Scientist: The target is a GFA family protein from Burkholderiaceae: MVDGRPFNSTVCHCSDCRRAAAAPLVACFSVKSENFHLTRGTPRTFASSAWGTRSFCSECGTQLTFVHAELPGEVDVTTCSLDMPESIPPTDHVHTASRLPWMHLADALPKHSGRRPPV

The starting nanobody, numbered sequentially along its chain, is: QVQLQESGGGLVQAGGSLRLSCAAAGRTSSILYIGWFRQAPGKEREFVGTMNWKDGAAYYADSVKGRFIISRDNAKNTVYLQMNSLKPEDTAVYYCAALVRYGRGPLEYDYWGQGTQVTVSS

Backbone model:
Amino acid sequence: MVDGRPFNSTVCHCSDCRRAAAAPLVACFSVKSENFHLTRGTPRTFASSAWGTRSFCSECGTQLTFVHAELPGEVDVTTCSLDMPESIPPTDHVHTASRLPWMHLADALPKHSGRRPPV
Amino acid sequence: QVQLQESGGGLVQAGGSLRLSCAAAGRTSSILYIGWFRQAPGKEREFVGTMNWKDGAAYYADSVKGRFIISRDNAKNTVYLQMNSLKPEDTAVYYCAALVRYGRGPLEYDYWGQGTQVTVSS
Repeated sequence: MVDGRPFNSTVCHCSDCRRAAAAPLVACFSVKSENFHLTRGTPRTFASSAWGTRSFCSECGTQLTFVHAELPGEVDVTTCSLDMPESIPPTDHVHTASRLPWMHLADALPKHSGRRPPV
Repeated sequence: QVQLQESGGGLVQAGGSLRLSCAAAGRTSSILYIGWFRQAPGKEREFVGTMNWKDGAAYYADSVKGRFIISRDNAKNTVYLQMNSLKPEDTAVYYCAALVRYGRGPLEYDYWGQGTQVTVSS
């Protein structure tokens, strides 16, 4: 369950996200760590890289979160792990340089080849 | 785009205190976080702590929690690292770094200072 205001809602095309979810893209958003509270389930965590820890539901296999070791104040949440994922639509795409070439999307959202540029 | 300069390093006895400063210049409105890192000789760079630029919330590595405090002067583009109860294991070059871009990936902080030496003697 997520109490805080989501931010950075995006579709990520990076290879790490694709491998972790076994999917061609992953919708996700961020919340401040103090506002993230898991109310159900028994998540397990694993170090998916030297700099990142992911969690998933041990009962259903759903990928839930990602936390960067050097940014512990934020938790990234997979949008489709929510009961109502349509309530948090993406605002852009990130890492489109890693987009699979057969993946074609018709939306008009901003597309960033890597990380979101400074505002 | 963002320039960072650390100051305040030096030699201090174990149990003592030292305050480091990180002065930010340039496009400081684009800063999301200012982080502190350290690197001892022969070791990999270690995360120390970070501060959200807008709201001032600070987060720390377990190794320094309760001993180090990150703060900011609201009137200045300067972040401080107050280091208390220093141990010889805290000896390292300390760096500040600015995060200006969100995203996933291995390297999150975009701009780095030159570093300042902190030496804690027993």

Colleague: Every structure and every effect on binding here is a computational prediction, not a measurement.

Scientist: What happens with Y33I in the nanobody's CDR1 and Y59N in CDR2?

Colleague: The modelled interaction gets much weaker, with no reliable placement on the target. Y33 lies against target L71 and hydrogen-bonds to E74, while Y59 hydrogen-bonds to target E34 and covers P72 and G73. Shorter side chains probably cannot span those gaps, though either substitution could be responsible.

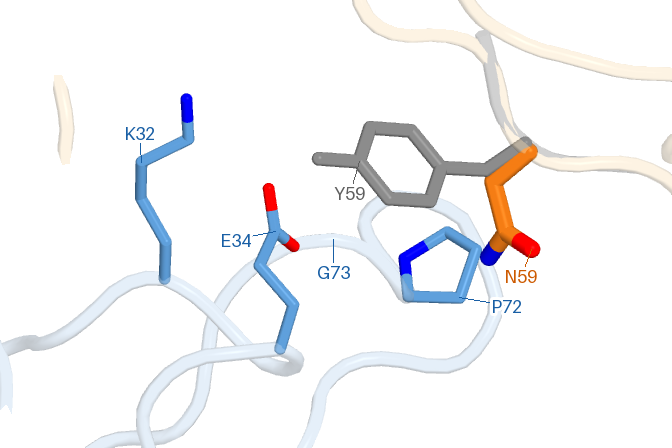
Y59N overlaid on the parent's pose, with the old side chain gray, the new one orange, and target K32, E34, P72 and G73 blue. Only one of the repeated predictions is pictured each time, with dashes for its possible hydrogen bonds; the description keeps to bonds found in a majority of the models.

Scientist: And E108R with Y109H, in CDR3?

Colleague: The modelled interaction is essentially unchanged. Position 108 hydrogen-bonds to target R115 through its backbone, so that bond survives the charge reversal. H109 only grazes target E70, whose backbone Y109 hydrogen-bonds to. The starting design remains the parent.

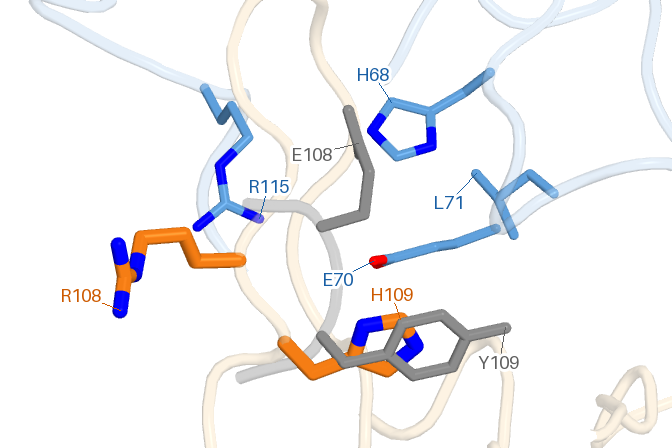
E108R and Y109H beside target H68, E70, L71 and R115.

Scientist: What about G105A and L107V in the same loop?

Colleague: This pair strengthens the modelled interaction and becomes the parent. G105 only brushes target W51 and H68, whereas alanine's methyl group meets F66. L107 hardly reaches target R115, but V107 rests against H68 and makes a backbone hydrogen bond to it. The loop may sit more snugly, though I can't divide the credit.

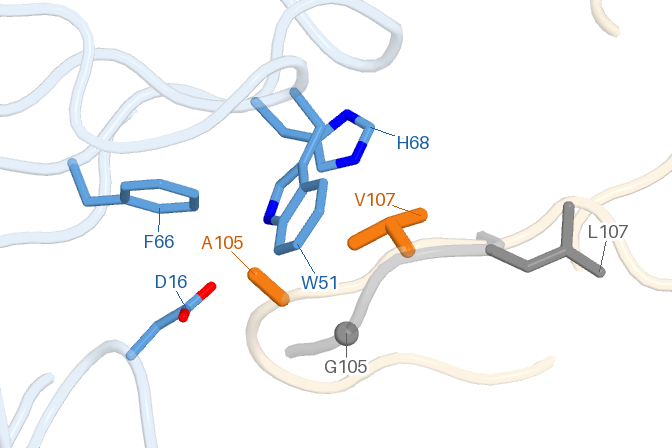
G105A and L107V near target W51, F66 and H68, with the old binder overlaid on the new pose.

Scientist: Suppose CDR3 takes R101S, and A105G restores the glycine.

Colleague: The modelled interaction weakens, so the parent stays. R101 lies along target R115 through P118, despite the like charge of R115. Serine hydrogen-bonds to R115 but gives up that broad contact, and glycine loses target F66. Either loss of surface could explain it.

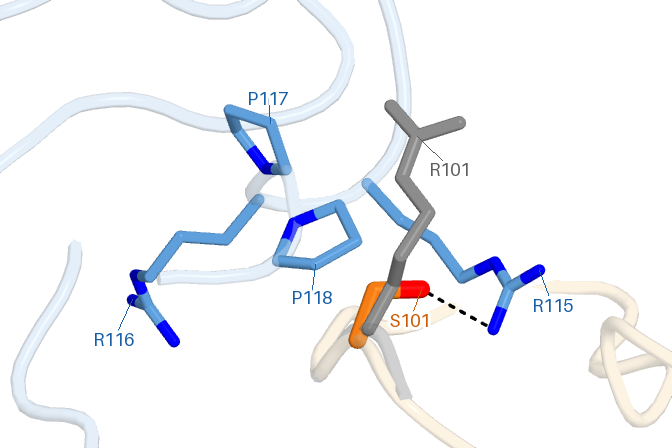
R101S alongside target R115, R116, P117 and P118.

Scientist: How do Y102R and R104F fare in CDR3?

Colleague: They leave the modelled interaction about level. R102 replaces tyrosine's hydrogen bond to target E74 with a salt bridge. F104 gives up the salt bridge to target D76, but escapes the like charge of R54 and adds contact with N8, T10 and F29. Those trades may cancel, and neither is kept.

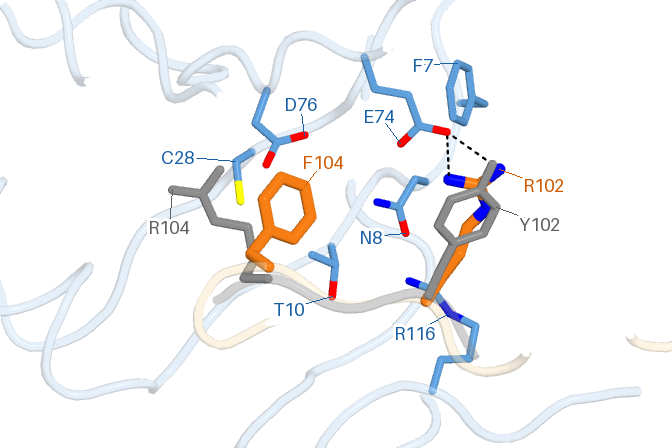
Y102R and R104F among target F7, N8, T10, C28, E74, D76 and R116.

Scientist: And Y102R alone?

Colleague: There is no appreciable change in the modelled interaction. Like tyrosine, arginine touches target F7 and N8, engages E74 and bonds backbone to backbone with R116. A long side chain with a hydrogen-bond donor seems to serve either way. The parent keeps Y102.

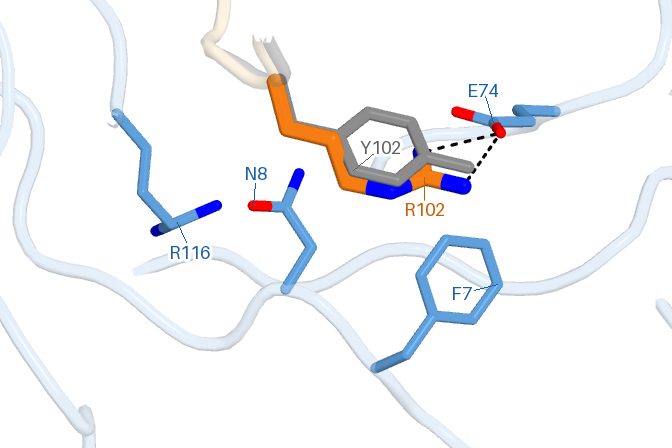
Y102R with target F7, N8, E74 and R116.

Scientist: What does Y33W do in CDR1?

Colleague: It makes the modelled interaction far weaker, and the pose becomes uncertain. Tryptophan is aromatic but bulkier, and lacks the hydroxyl that tyrosine offers target E74. I infer that the site beside target L71 needs tyrosine's particular shape.

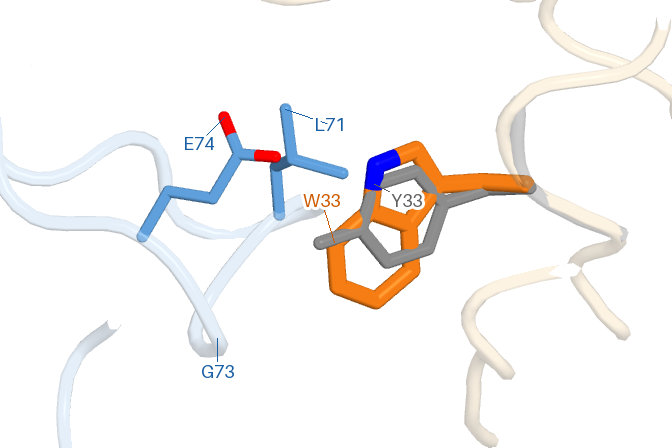
Y33W overlaid on the parent's pose, near target L71, G73 and E74.

Scientist: What about E108L in CDR3?

Colleague: The modelled interaction gets stronger, and this variant is the new parent. Leucine keeps the backbone bond to target R115, adds one to E70, and nestles against H68 and L71. That partly nonpolar patch plausibly suits it better than a charged side chain. The loop's contacts also shift: binder V107 lets go of target H68, the backbones of binder A105 and P106 bond to it instead, and binder G103 bonds to target R115.

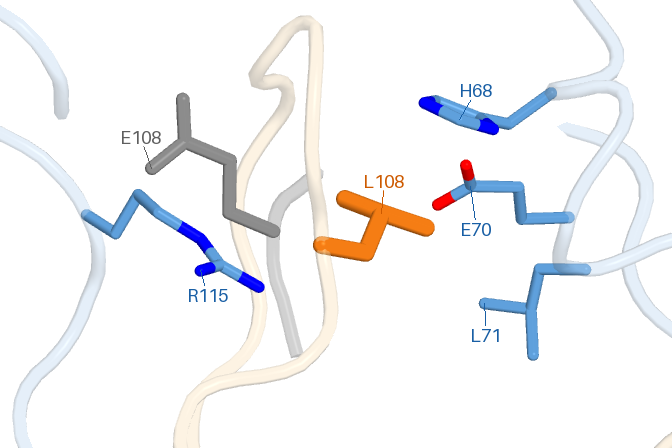
E108L beside target H68, E70, L71 and R115.

Scientist: And L99P together with Y102I in CDR3?

Colleague: The modelled interaction is much weaker, without a trustworthy pose. L99 touches target L71, and proline could distort the base of the loop. Isoleucine cannot hydrogen-bond to target E74 as Y102 does. Either could be the cause.

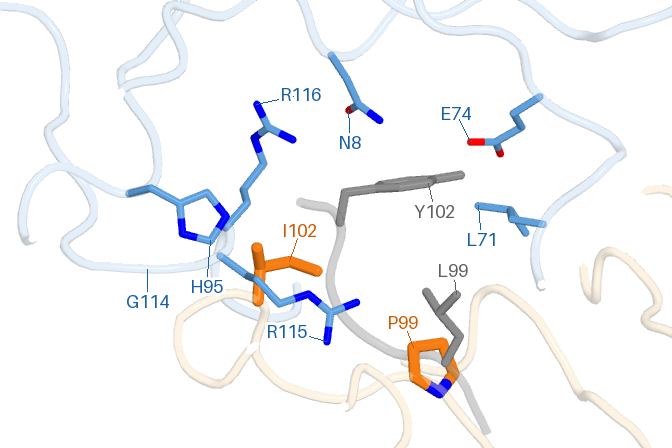
L99P and Y102I overlaid on the parent's pose, near target N8, L71, E74, R115 and R116.

Scientist: How does Y33L compare with the parent?

Colleague: It greatly weakens the modelled interaction, leaving no dependable pose. Leucine might suit target L71, but its side chain cannot hydrogen-bond to E74. Taken with tryptophan, this suggests that hydrophobic bulk alone cannot replace Y33.

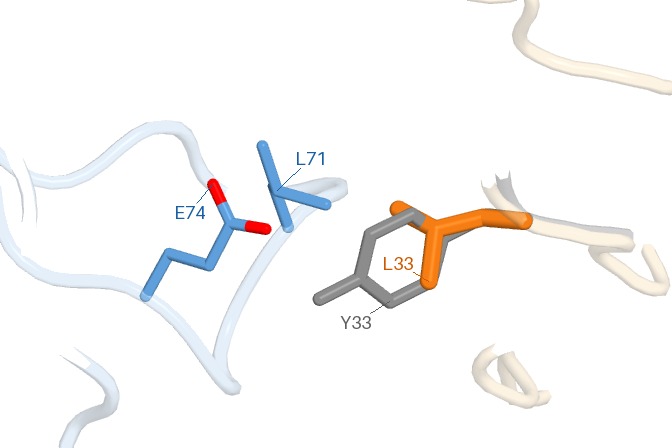
Y33L with target L71 and E74.

Scientist: What if S30W in CDR1 comes with L108H in CDR3?

Colleague: The modelled interaction holds about steady. W30 leans on target P118, which serine only skims. H108 still contacts target H68 and L71 but loses the backbone bond to E70, and binder G103 and P106 lose their backbone bonds too. Gains may offset losses, and the parent stands.

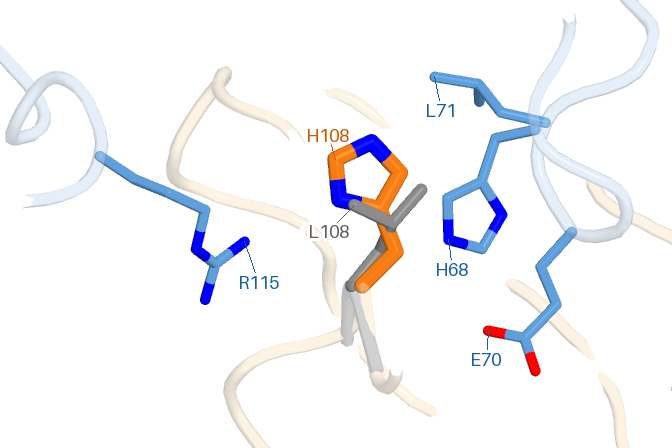
L108H next to target H68, E70, L71 and R115.

Scientist: And R104H with D110W, both in CDR3?

Colleague: The modelled interaction weakens sharply, and no convincing pose emerges. R104 forms a salt bridge with target D76, and D110 forms one with target R115. Tryptophan cannot replace its bridge, and mostly neutral histidine is unlikely to. Since F104 was tolerated earlier, I suspect position 110, but this pair doesn't isolate it.

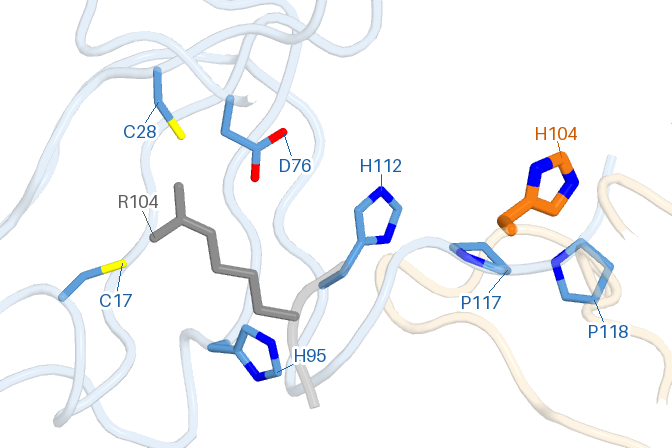
R104H overlaid on the parent's pose, among target C17, C28, D76 and H95.

Scientist: What comes of L99V, at the start of CDR3?

Colleague: Little changes in the strength of the modelled interaction. The shorter valine loses target L71, and binder Y102 loses E74, while binder S30 and Y102 gain contact with target P118 and R116, respectively. The interface apparently absorbs the change. L99 stays.

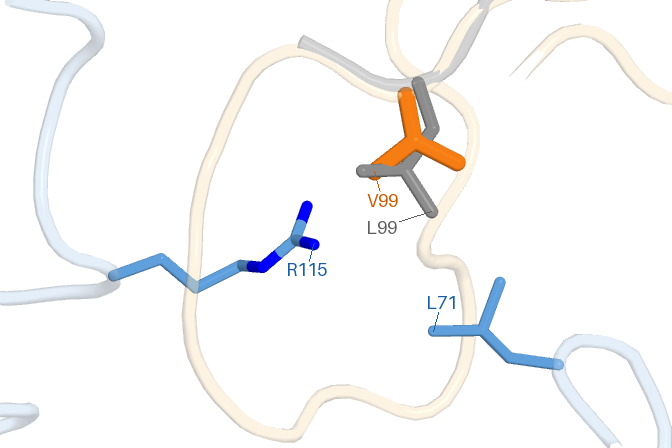
L99V with target L71 and R115.

Scientist: How about S30K in CDR1 and A105I in CDR3?

Colleague: The modelled interaction comes out much the same. K30, like serine, scarcely reaches target V119. I105 keeps the backbone bond to target H68 and adds contact with R115, but binder V100 loses target P118 and Y102 loses its backbone bond to target R116. The extra bulk brings no net gain and isn't kept.

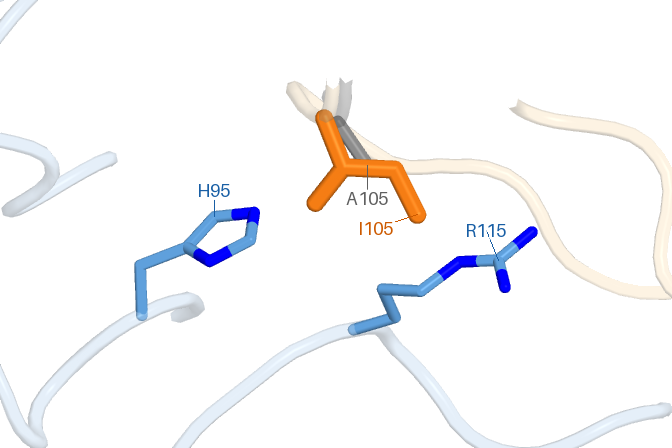
A105I near target H95 and R115.

Scientist: And Y33P in CDR1 with L108Q in CDR3?

Colleague: A far weaker modelled interaction results, with no credible placement. Proline removes the tyrosine that engages target L71 and E74, and glutamine puts a polar group where leucine meets target H68 and L71. The other Y33 variants suggest proline could be enough, though glutamine may contribute.

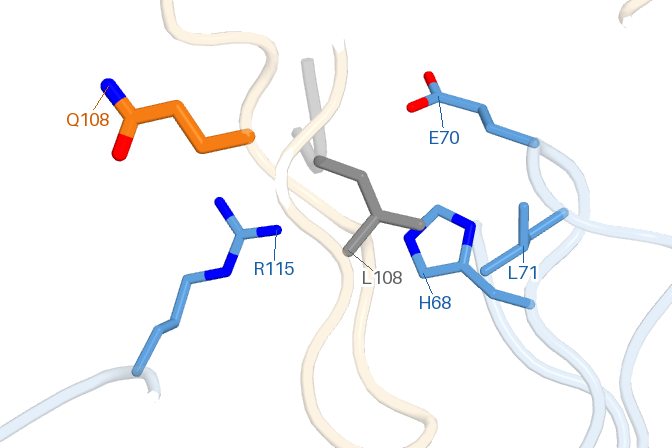
L108Q overlaid on the parent's pose, beside target H68, E70, L71 and R115.

Scientist: What does D110F do alone in CDR3?

Colleague: The modelled interaction becomes much weaker, and the pose is unreliable. Phenylalanine cannot form aspartate's salt bridge with target R115. That points to a need for the negative charge, although a bulky ring may also fit poorly.

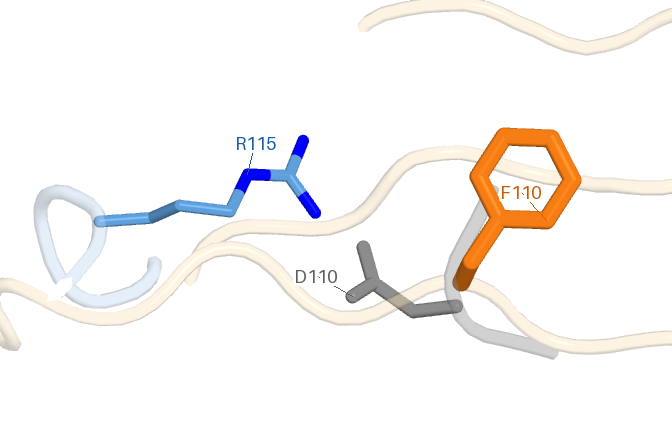
D110F overlaid on the parent's pose, beside target R115.

Scientist: And its neighbour, Y109S?

Colleague: This weakens the modelled interaction greatly, with no settled pose. Y109 lies against target E70 and hydrogen-bonds to its backbone. Serine has a hydroxyl but little reach. Histidine was tolerated in an earlier pair, so a ring's bulk may matter more than that bond.

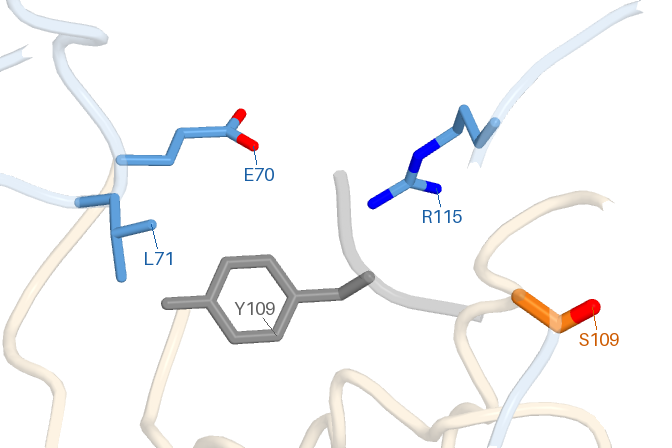
Y109S overlaid on the parent's pose, near target E70, L71 and R115.

Scientist: What about D55T in CDR2 with L108N in CDR3?

Colleague: The modelled interaction ends up far weaker. T55 only grazes target K32, losing the salt bridge. N108 hydrogen-bonds to target H68 but gives up leucine's contact with L71 and backbone bond to E70, and binder G103 and P106 lose their backbone bonds. Both substitutions may contribute.

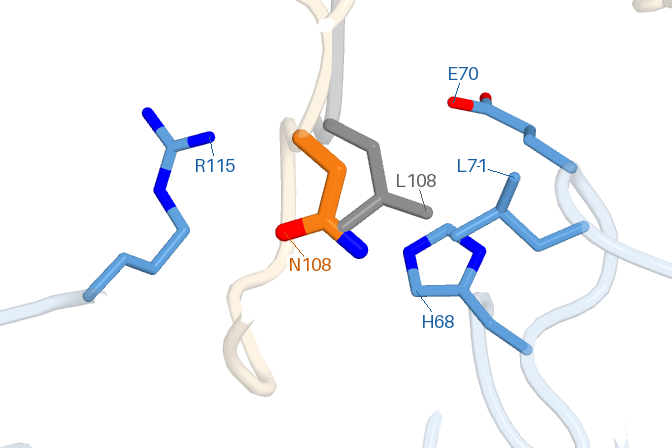
L108N with target H68, E70, L71 and R115.

Scientist: Which design comes out best overall?

Colleague: The one carrying G105A, L107V and E108L. Its modelled interaction is much stronger than the starting design's, though confidence in the interface is only moderate.

Its sequence is: QVQLQESGGGLVQAGGSLRLSCAAAGRTSSILYIGWFRQAPGKEREFVGTMNWKDGAAYYADSVKGRFIISRDNAKNTVYLQMNSLKPEDTAVYYCAALVRYGRAPVLYDYWGQGTQVTVSS

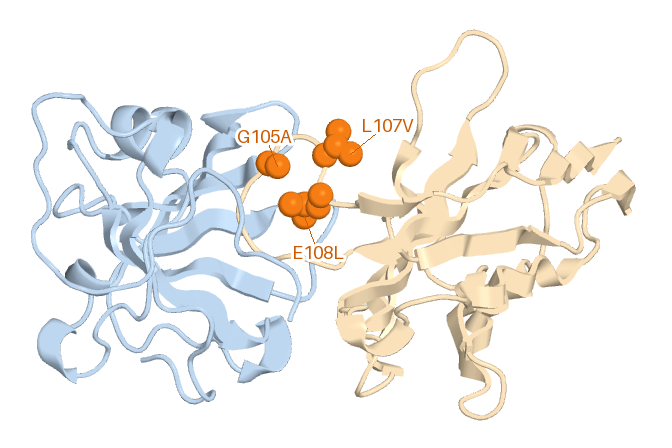
The final complex, with the target pale blue, the binder pale orange, and the G105A, L107V and E108L side chains as orange spheres.

Scientist: So what does this target want from a binder?

Colleague: The predictions favor tyrosine at binder position 33 against target L71 and E74, a ring at 109 beside target E70, and aspartate at 110 paired with target R115. They also favor leucine at 108 against target H68 and L71, supported by the A105 and V107 pair in a loop whose backbone bonds to the target.

Binder position 102 accepts tyrosine or arginine facing target F7, N8 and E74, and 104 accepts arginine or, at least alongside R102, phenylalanine near target D76. Binder D55, Y59 and R101 look worth keeping for target K32, E34 and the R115 to P118 stretch, respectively, though each changed only in a pair. The predictions argue against replacing Y33, shrinking Y109 to serine, putting an aromatic at 110 or, less certainly, putting proline at 99.